# Shaping a minibinder against a TonB C-terminal domain-containing protein

The target is a TonB C-terminal domain-containing protein from a Planctomycetaceae bacterium. Its site combines strands, a helical surface and exposed loops, with aromatic and charged side chains close together.

Target sequence: MKPYVGLTLLIVGTASLASAGESPAFKVIEVQQTGGFAGVNITYRITPDGEYTRKSRQGTVKGKLDAKQTKTLANAVTAINWEKLPAKLHDPNVADDFVYEMHFIIGEKTHRVTADGTVARKNAYLKPILMTLFKIQRMPVK

The starting binder has 82 residues: MSSEELKKLKKEFRKVFRRVVREKTRRKIDEDKLEGSVETDFNEFMAAMKKEGKKVSASPEELKKTSELMEEYLNRTVPPDQ

The binder meets the site mainly through helix 2, with contributions from helix 1 and its loops. Each trial mutates the parent sequence, meaning the best binder so far, and is compared with it. Every structure and every gain or loss described here is a computational estimate, not a measurement.

## The start of helix 2 and the preceding loop

Trial 1 makes R27M and S37T, which together are predicted to impair binding. In the parent, binder R27 forms a salt bridge with target D96, and binder S37 lies against target F98. Methionine cannot supply that charge, but the variant has no reliable pose, so the cause remains uncertain.

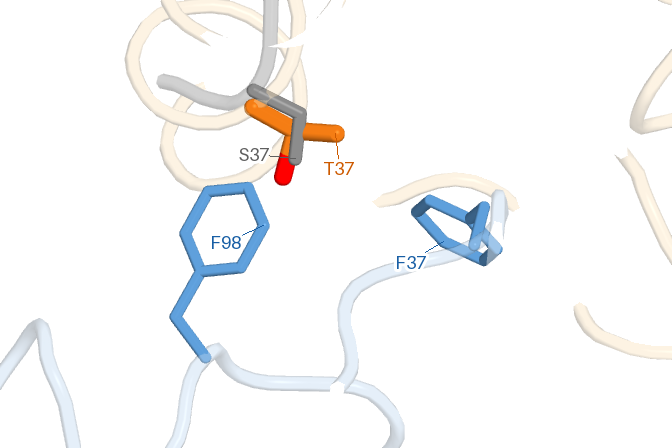
S37T near target F37 and F98, with the old side chain gray, the new one orange and target residues blue. Dashes in these pictures mark polar contacts in a single prediction; the discussion ignores those that don't recur across predictions.

In trial 2, K33R is predicted to improve binding. Arginine keeps lysine's contacts with target F37, V94 and D97, adding a salt bridge to D97 and a hydrogen bond to T118. Its broad, hydrogen-bonding tip probably outweighs the nearby positive charge of target R121. K33R enters the parent sequence.

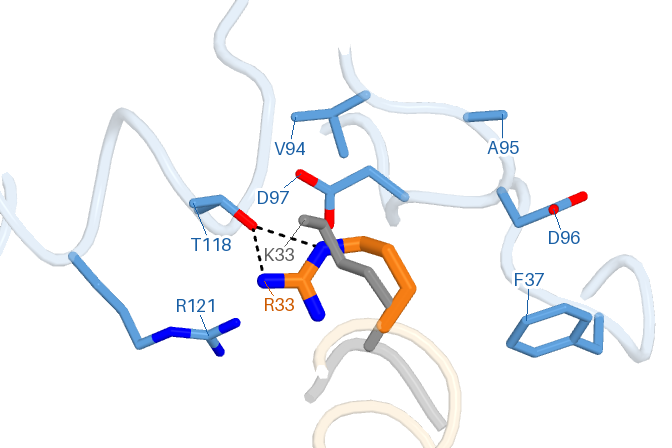
K33R among target F37, V94, A95, D96, D97, T118 and R121.

## Helix 2 against the target's strands and tail

Trial 3 pairs E44R with A47S and is predicted to impair binding severely. Binder E44 touches target I42 and Q58 and hydrogen-bonds to S56, while binder A47 touches target V141. Neither replacement holds a contact, and the binder shifts. Charge reversal near target R54, which pairs with E44 in the starting design, is a plausible cause.

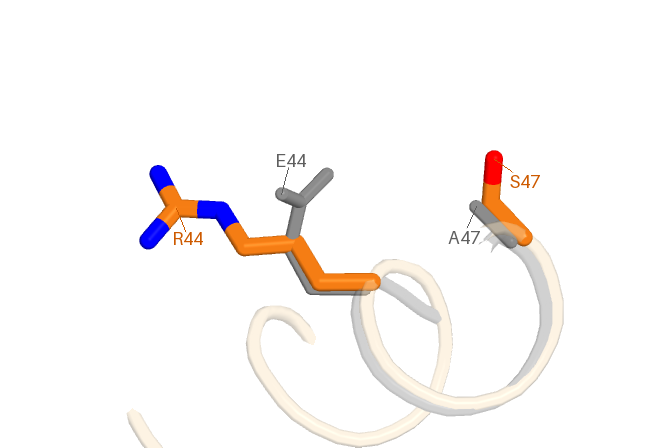
E44R and A47S, with the old binder laid onto the new pose and no target residue close enough to draw.

E39S and K50I, in trial 4, are predicted to impair binding greatly. Serine exchanges a faint contact with target R138 for a backbone hydrogen bond to Q137. Isoleucine cannot reproduce lysine's hydrogen bond to the backbone of target V141, and only grazes that residue. Binder R33 also loses its salt bridge.

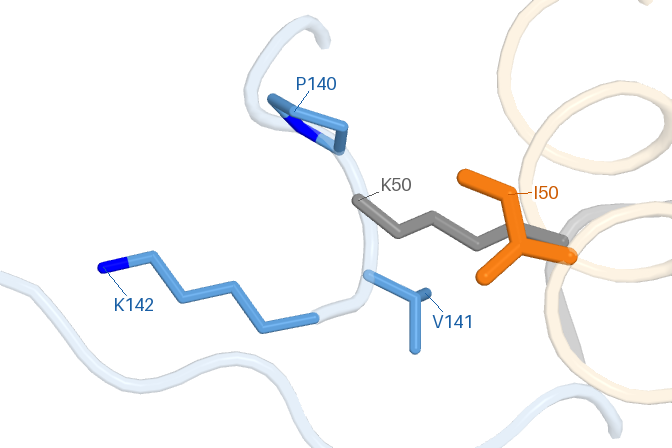
K50I beside target P140, V141 and K142.

Trial 5 combines A48G and K51E, and is predicted to impair binding sharply. Both original residues rest on target Q58, and binder K51 also hydrogen-bonds to the backbone of target R57. The replacements make only glancing contacts. Glycine offers less packing surface, and glutamate cannot donate that bond.

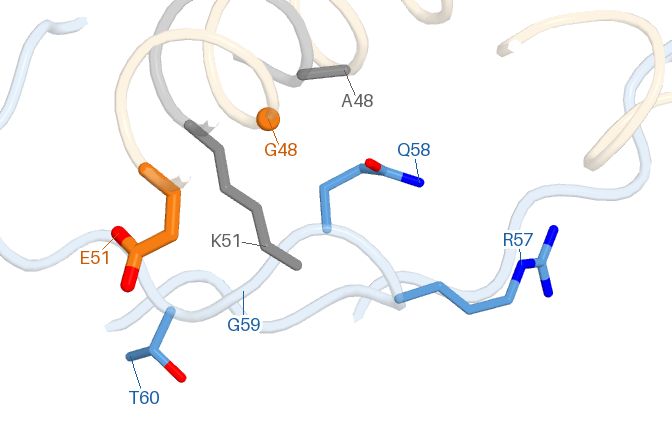
K51E and A48G near target R57, Q58, G59 and T60.

## The middle of helix 2 and its surroundings

Trial 6 introduces S37K, D41N, A47D and V78Y, a set predicted to impair binding severely. Binder S37, A47 and V78 originally contact target F98, V141 and A38, respectively, while binder D41 brushes target A38, V40 and F98. Larger or charged groups may fit these nonpolar surfaces poorly, but no dependable pose emerges to show it.

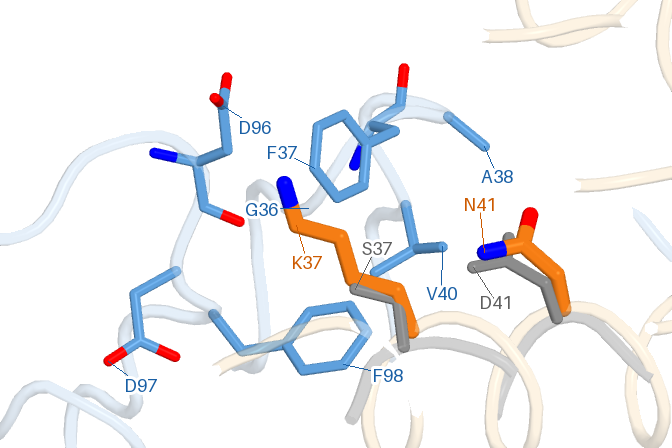
S37K and D41N, laid onto the earlier design's pose, near target G36, F37, A38, V40, D96, D97 and F98.

L34V alone, in trial 7, is predicted to impair binding. Both side chains contact target F37, so the contacts explain little. Valine is shorter and less suited to a helix, which may make it a poorer support for the ring.

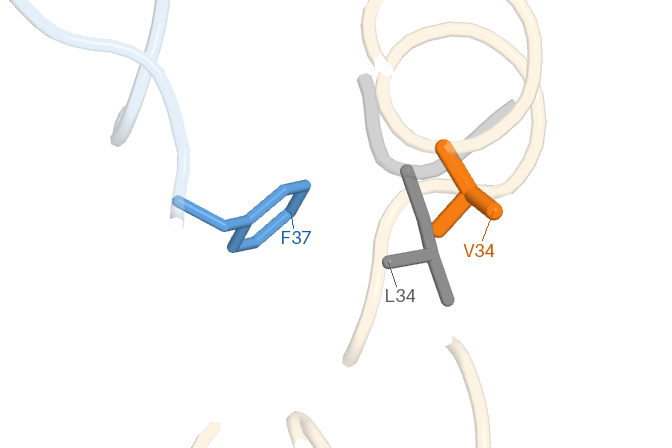
L34V beside target F37.

Trial 8 brings N43G and T77Q, together predicted to improve binding. Glycine gives up most of asparagine's packing against target Q137 and R138. In helix 3, glutamine replaces a faint contact with target A38 with a hydrogen bond to R57, and binder T40 gains one to target Q33. These bonds may offset the lost packing. Both mutations are kept.

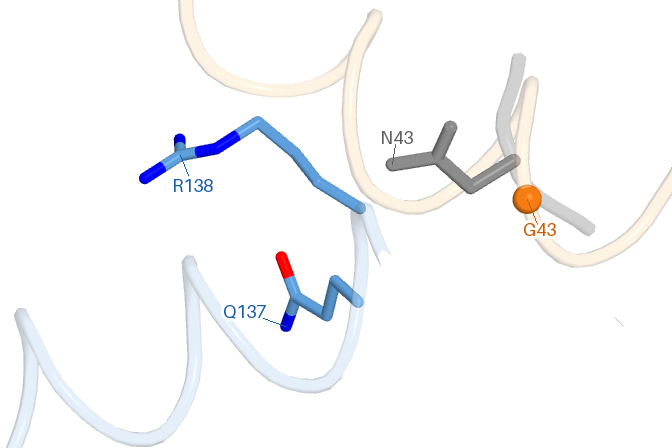
N43G near target Q137 and R138.

In trial 9, D41S with K51R is predicted to impair binding greatly. Serine loses aspartate's light touch on target F98. Arginine trades lysine's bond to the backbone of target R57 for bonds to Q58, while binder R33 loses contact with target F37 and T118. New local bonds need not benefit the whole interface.

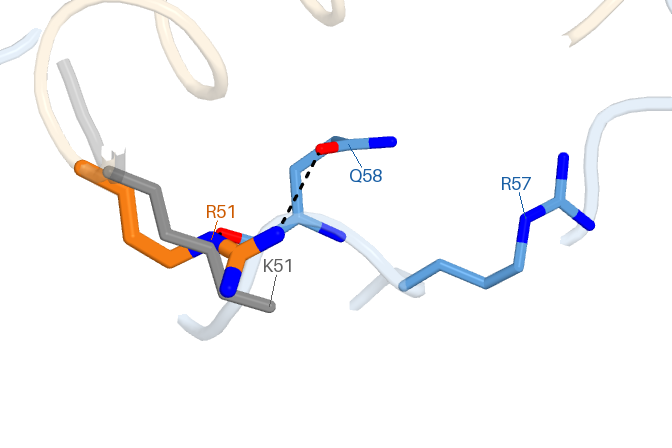
K51R beside target R57 and Q58.

Trial 10 makes R27K, G36M, K50V and Q77K, and the combination is predicted to impair binding. Lysine preserves the salt bridge to target D96. Where glycine hardly reaches target F98, methionine contacts F98, Y100, G117, R121 and F134. However, the other mutations remove hydrogen bonds to target V141 and R57, possibly outweighing that packing.

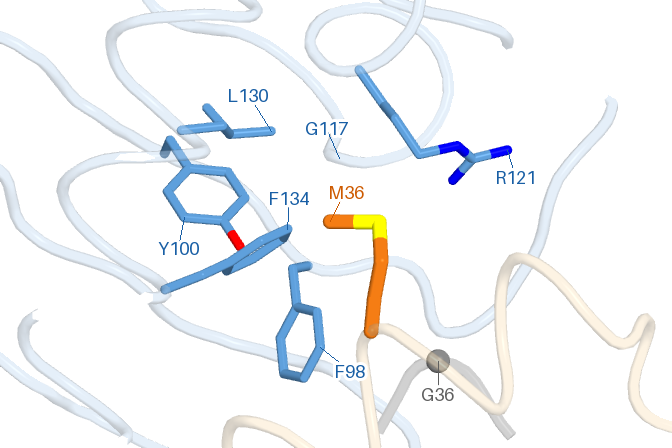
G36M among target F98, Y100, G117, R121, L130 and F134.

E44M and K51R, in trial 11, are predicted to impair binding sharply. Methionine loses glutamate's hydrogen bond to target S56 and only skims I42, Q58 and Q137. Arginine leaves lysine's partners, target R57 and Q58, and grazes V141. As in trial 3, replacing binder E44 accompanies a large loss, though neither trial isolates it.

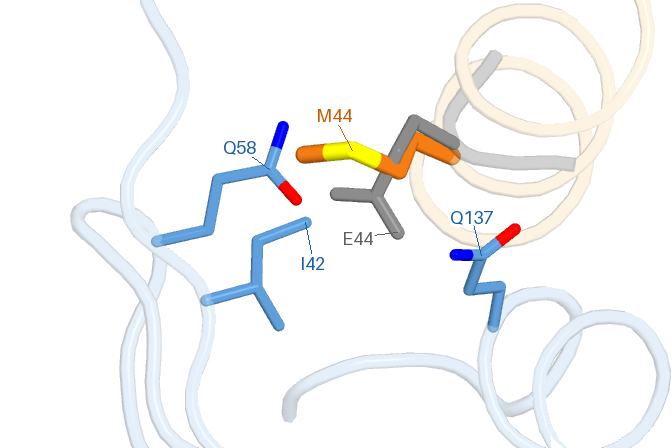
E44M near target I42, Q58 and Q137, with the old binder laid onto the new pose.

## Charged positions in helices 1 and 2

Trial 12 tests K10R alone, which is predicted to impair binding. Lysine has no lasting target contact, whereas arginine brings its charge near target R138, suggesting repulsion. Binder R33 also loses its bond to target T118, and binder L34 leaves target F37.

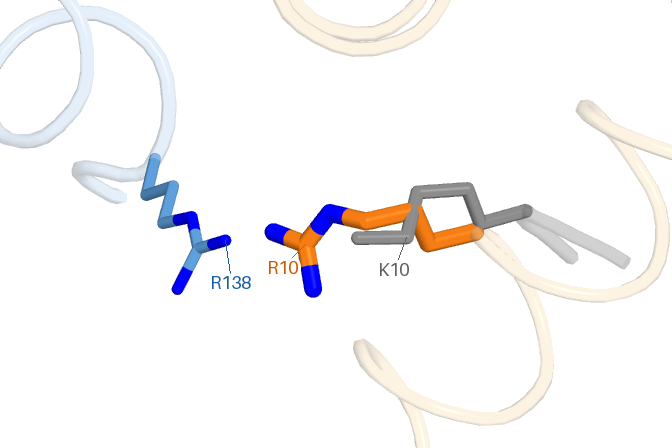
K10R near target R138.

D41A, in trial 13, is predicted to impair binding severely and leaves no reliable pose. Aspartate's faint contacts with target A38, V40 and F98 do not explain so large an effect. Its carboxylate may help organize the binder or orient it on the target.

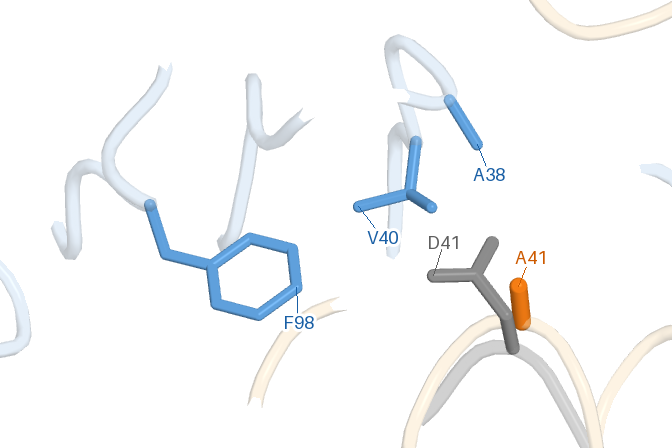
D41A near target A38, V40 and F98.

Trial 14 joins R27S and E39L, and is predicted to impair binding greatly. Binder R27 originally pairs with target D96, and binder E39 lies against target R138. Both replacements remove a complementary charge, a possible cause, although the variant's pose is too uncertain to interpret.

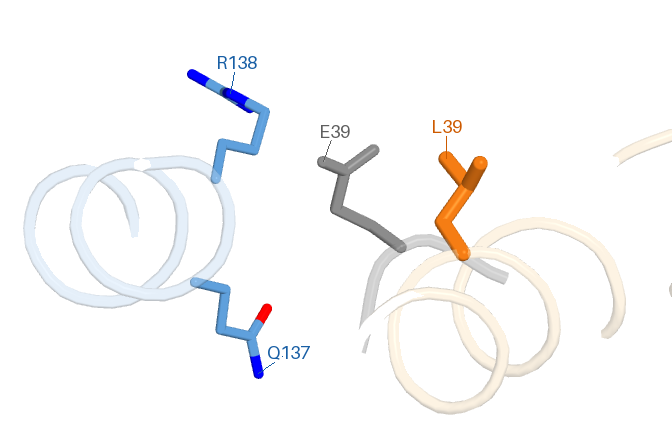
E39L near target Q137 and R138.

## The flanks of the interface

In trial 15, F17Y, I29V, D41E and Q77S are together predicted to impair binding sharply. Tyrosine and valine lose most or all of their predecessors' contact with target F37, and binder R33 leaves that ring too. Glutamate no longer brushes target F98, and serine trades the bond to target R57 for contact with A38. Uncovering the ring probably contributes.

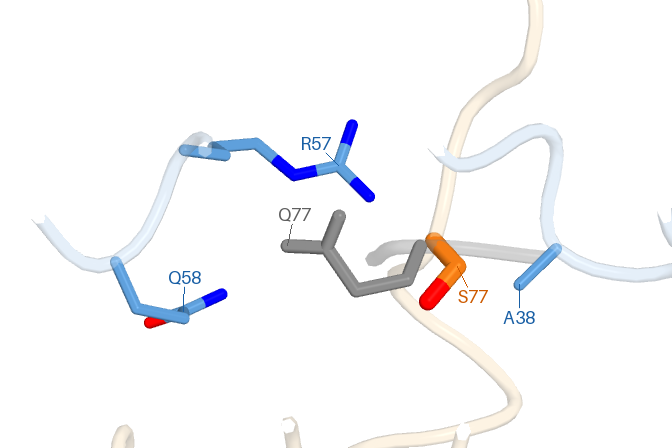
Q77S near target A38, R57 and Q58.

Trial 16 combines G36M with K51L and is predicted to improve binding. Methionine reaches target R121 and F134, adding packing that glycine cannot offer. Leucine gives up lysine's contacts with target R57 and Q58 to rest on G59, while binder Y73 now packs against and hydrogen-bonds to target Q58. The pair joins the parent sequence, with the credit unresolved.

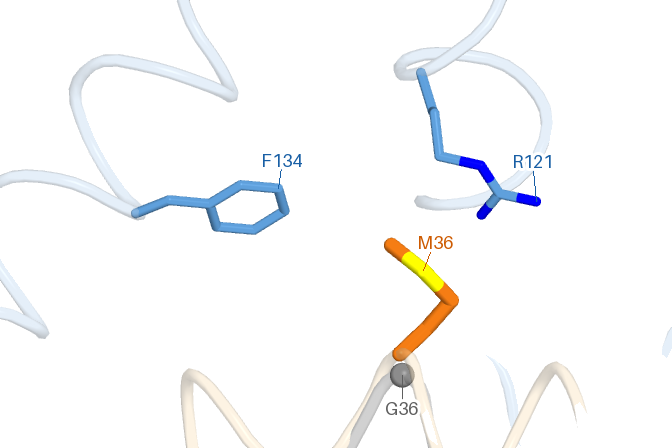
G36M beside target R121 and F134.

K7E, K10R, R27K and K50A, in trial 17, are collectively predicted to improve binding. Binder position 7 stays clear of the target, and binder R10 again approaches target R138. Binder K27 keeps the salt bridge to target D96 and adds packing on F37, a possible source of the gain. Alanine preserves lysine's contact with target V141. All four are carried forward, although K10R alone was unfavorable earlier.

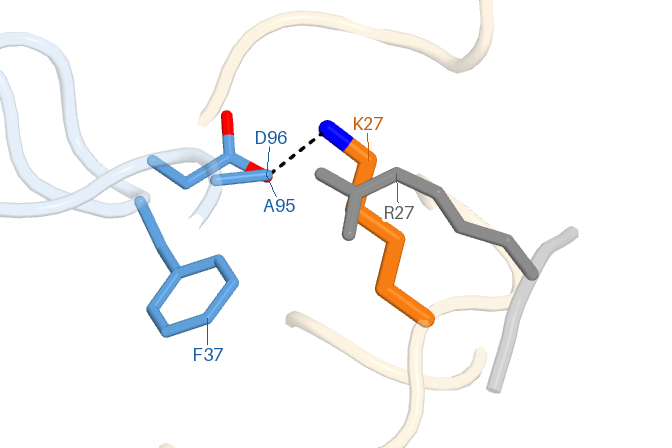
R27K beside target F37, A95 and D96.

Trial 18 makes A50L, which is predicted to impair binding greatly. Leucine retains alanine's contact with target V141 and adds K142, so lost contacts are no explanation. Branched bulk may fit poorly here, consistent with the isoleucine and valine variants, while flexible lysine and small alanine are accommodated.

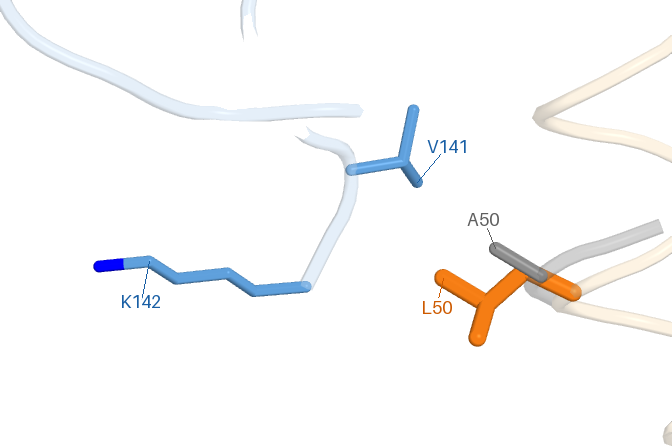
A50L beside target V141 and K142.

## The whole interface

The best design comes from trial 17 and carries K7E, K10R, R27K, K33R, G36M, N43G, K50A, K51L and T77Q. It is predicted to bind far better than the starting design, with a confidently modelled interface.

Its sequence: MSSEELEKLRKEFRKVFRRVVREKTRKKIDEDRLEMSVETDFGEFMAAMALEGKKVSASPEELKKTSELMEEYLNRQVPPDQ

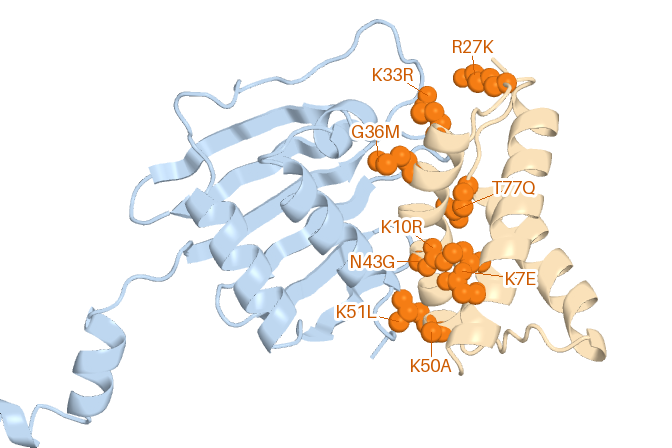
The final complex, with the target pale blue, the binder pale orange and side chains that differ from the start as orange spheres.

The predictions favor enclosing target F37 with nonpolar surface, supplied here by binder F17, V21, I29 and the stems of K27 and R33. They favor a positive charge at binder position 27, opposite target D96. Arginine suits binder position 33, where it ends up hydrogen-bonding to the backbone of target A95 and D96.

Along helix 2, the favored design lays binder M36 over target F98 and F134 and bonds binder T40 to target Q33. Acidic side chains meet the target's arginines: binder E39 pairs with target R138, and binder E44 with target R54 while also bonding to S56 and Q137. Binder D41 is worth keeping despite its sparse contacts. Around target R57 to G59, binder A48 and L51 provide packing, and binder Y73 and Q77 provide hydrogen bonds.

The predictions argue against removing those charges, shortening binder L34 to valine, or putting a branched hydrophobic side chain at binder position 50. Only the preferences at binder positions 33, 34, 41 and 50 have support from single mutations, so the others are more tentative.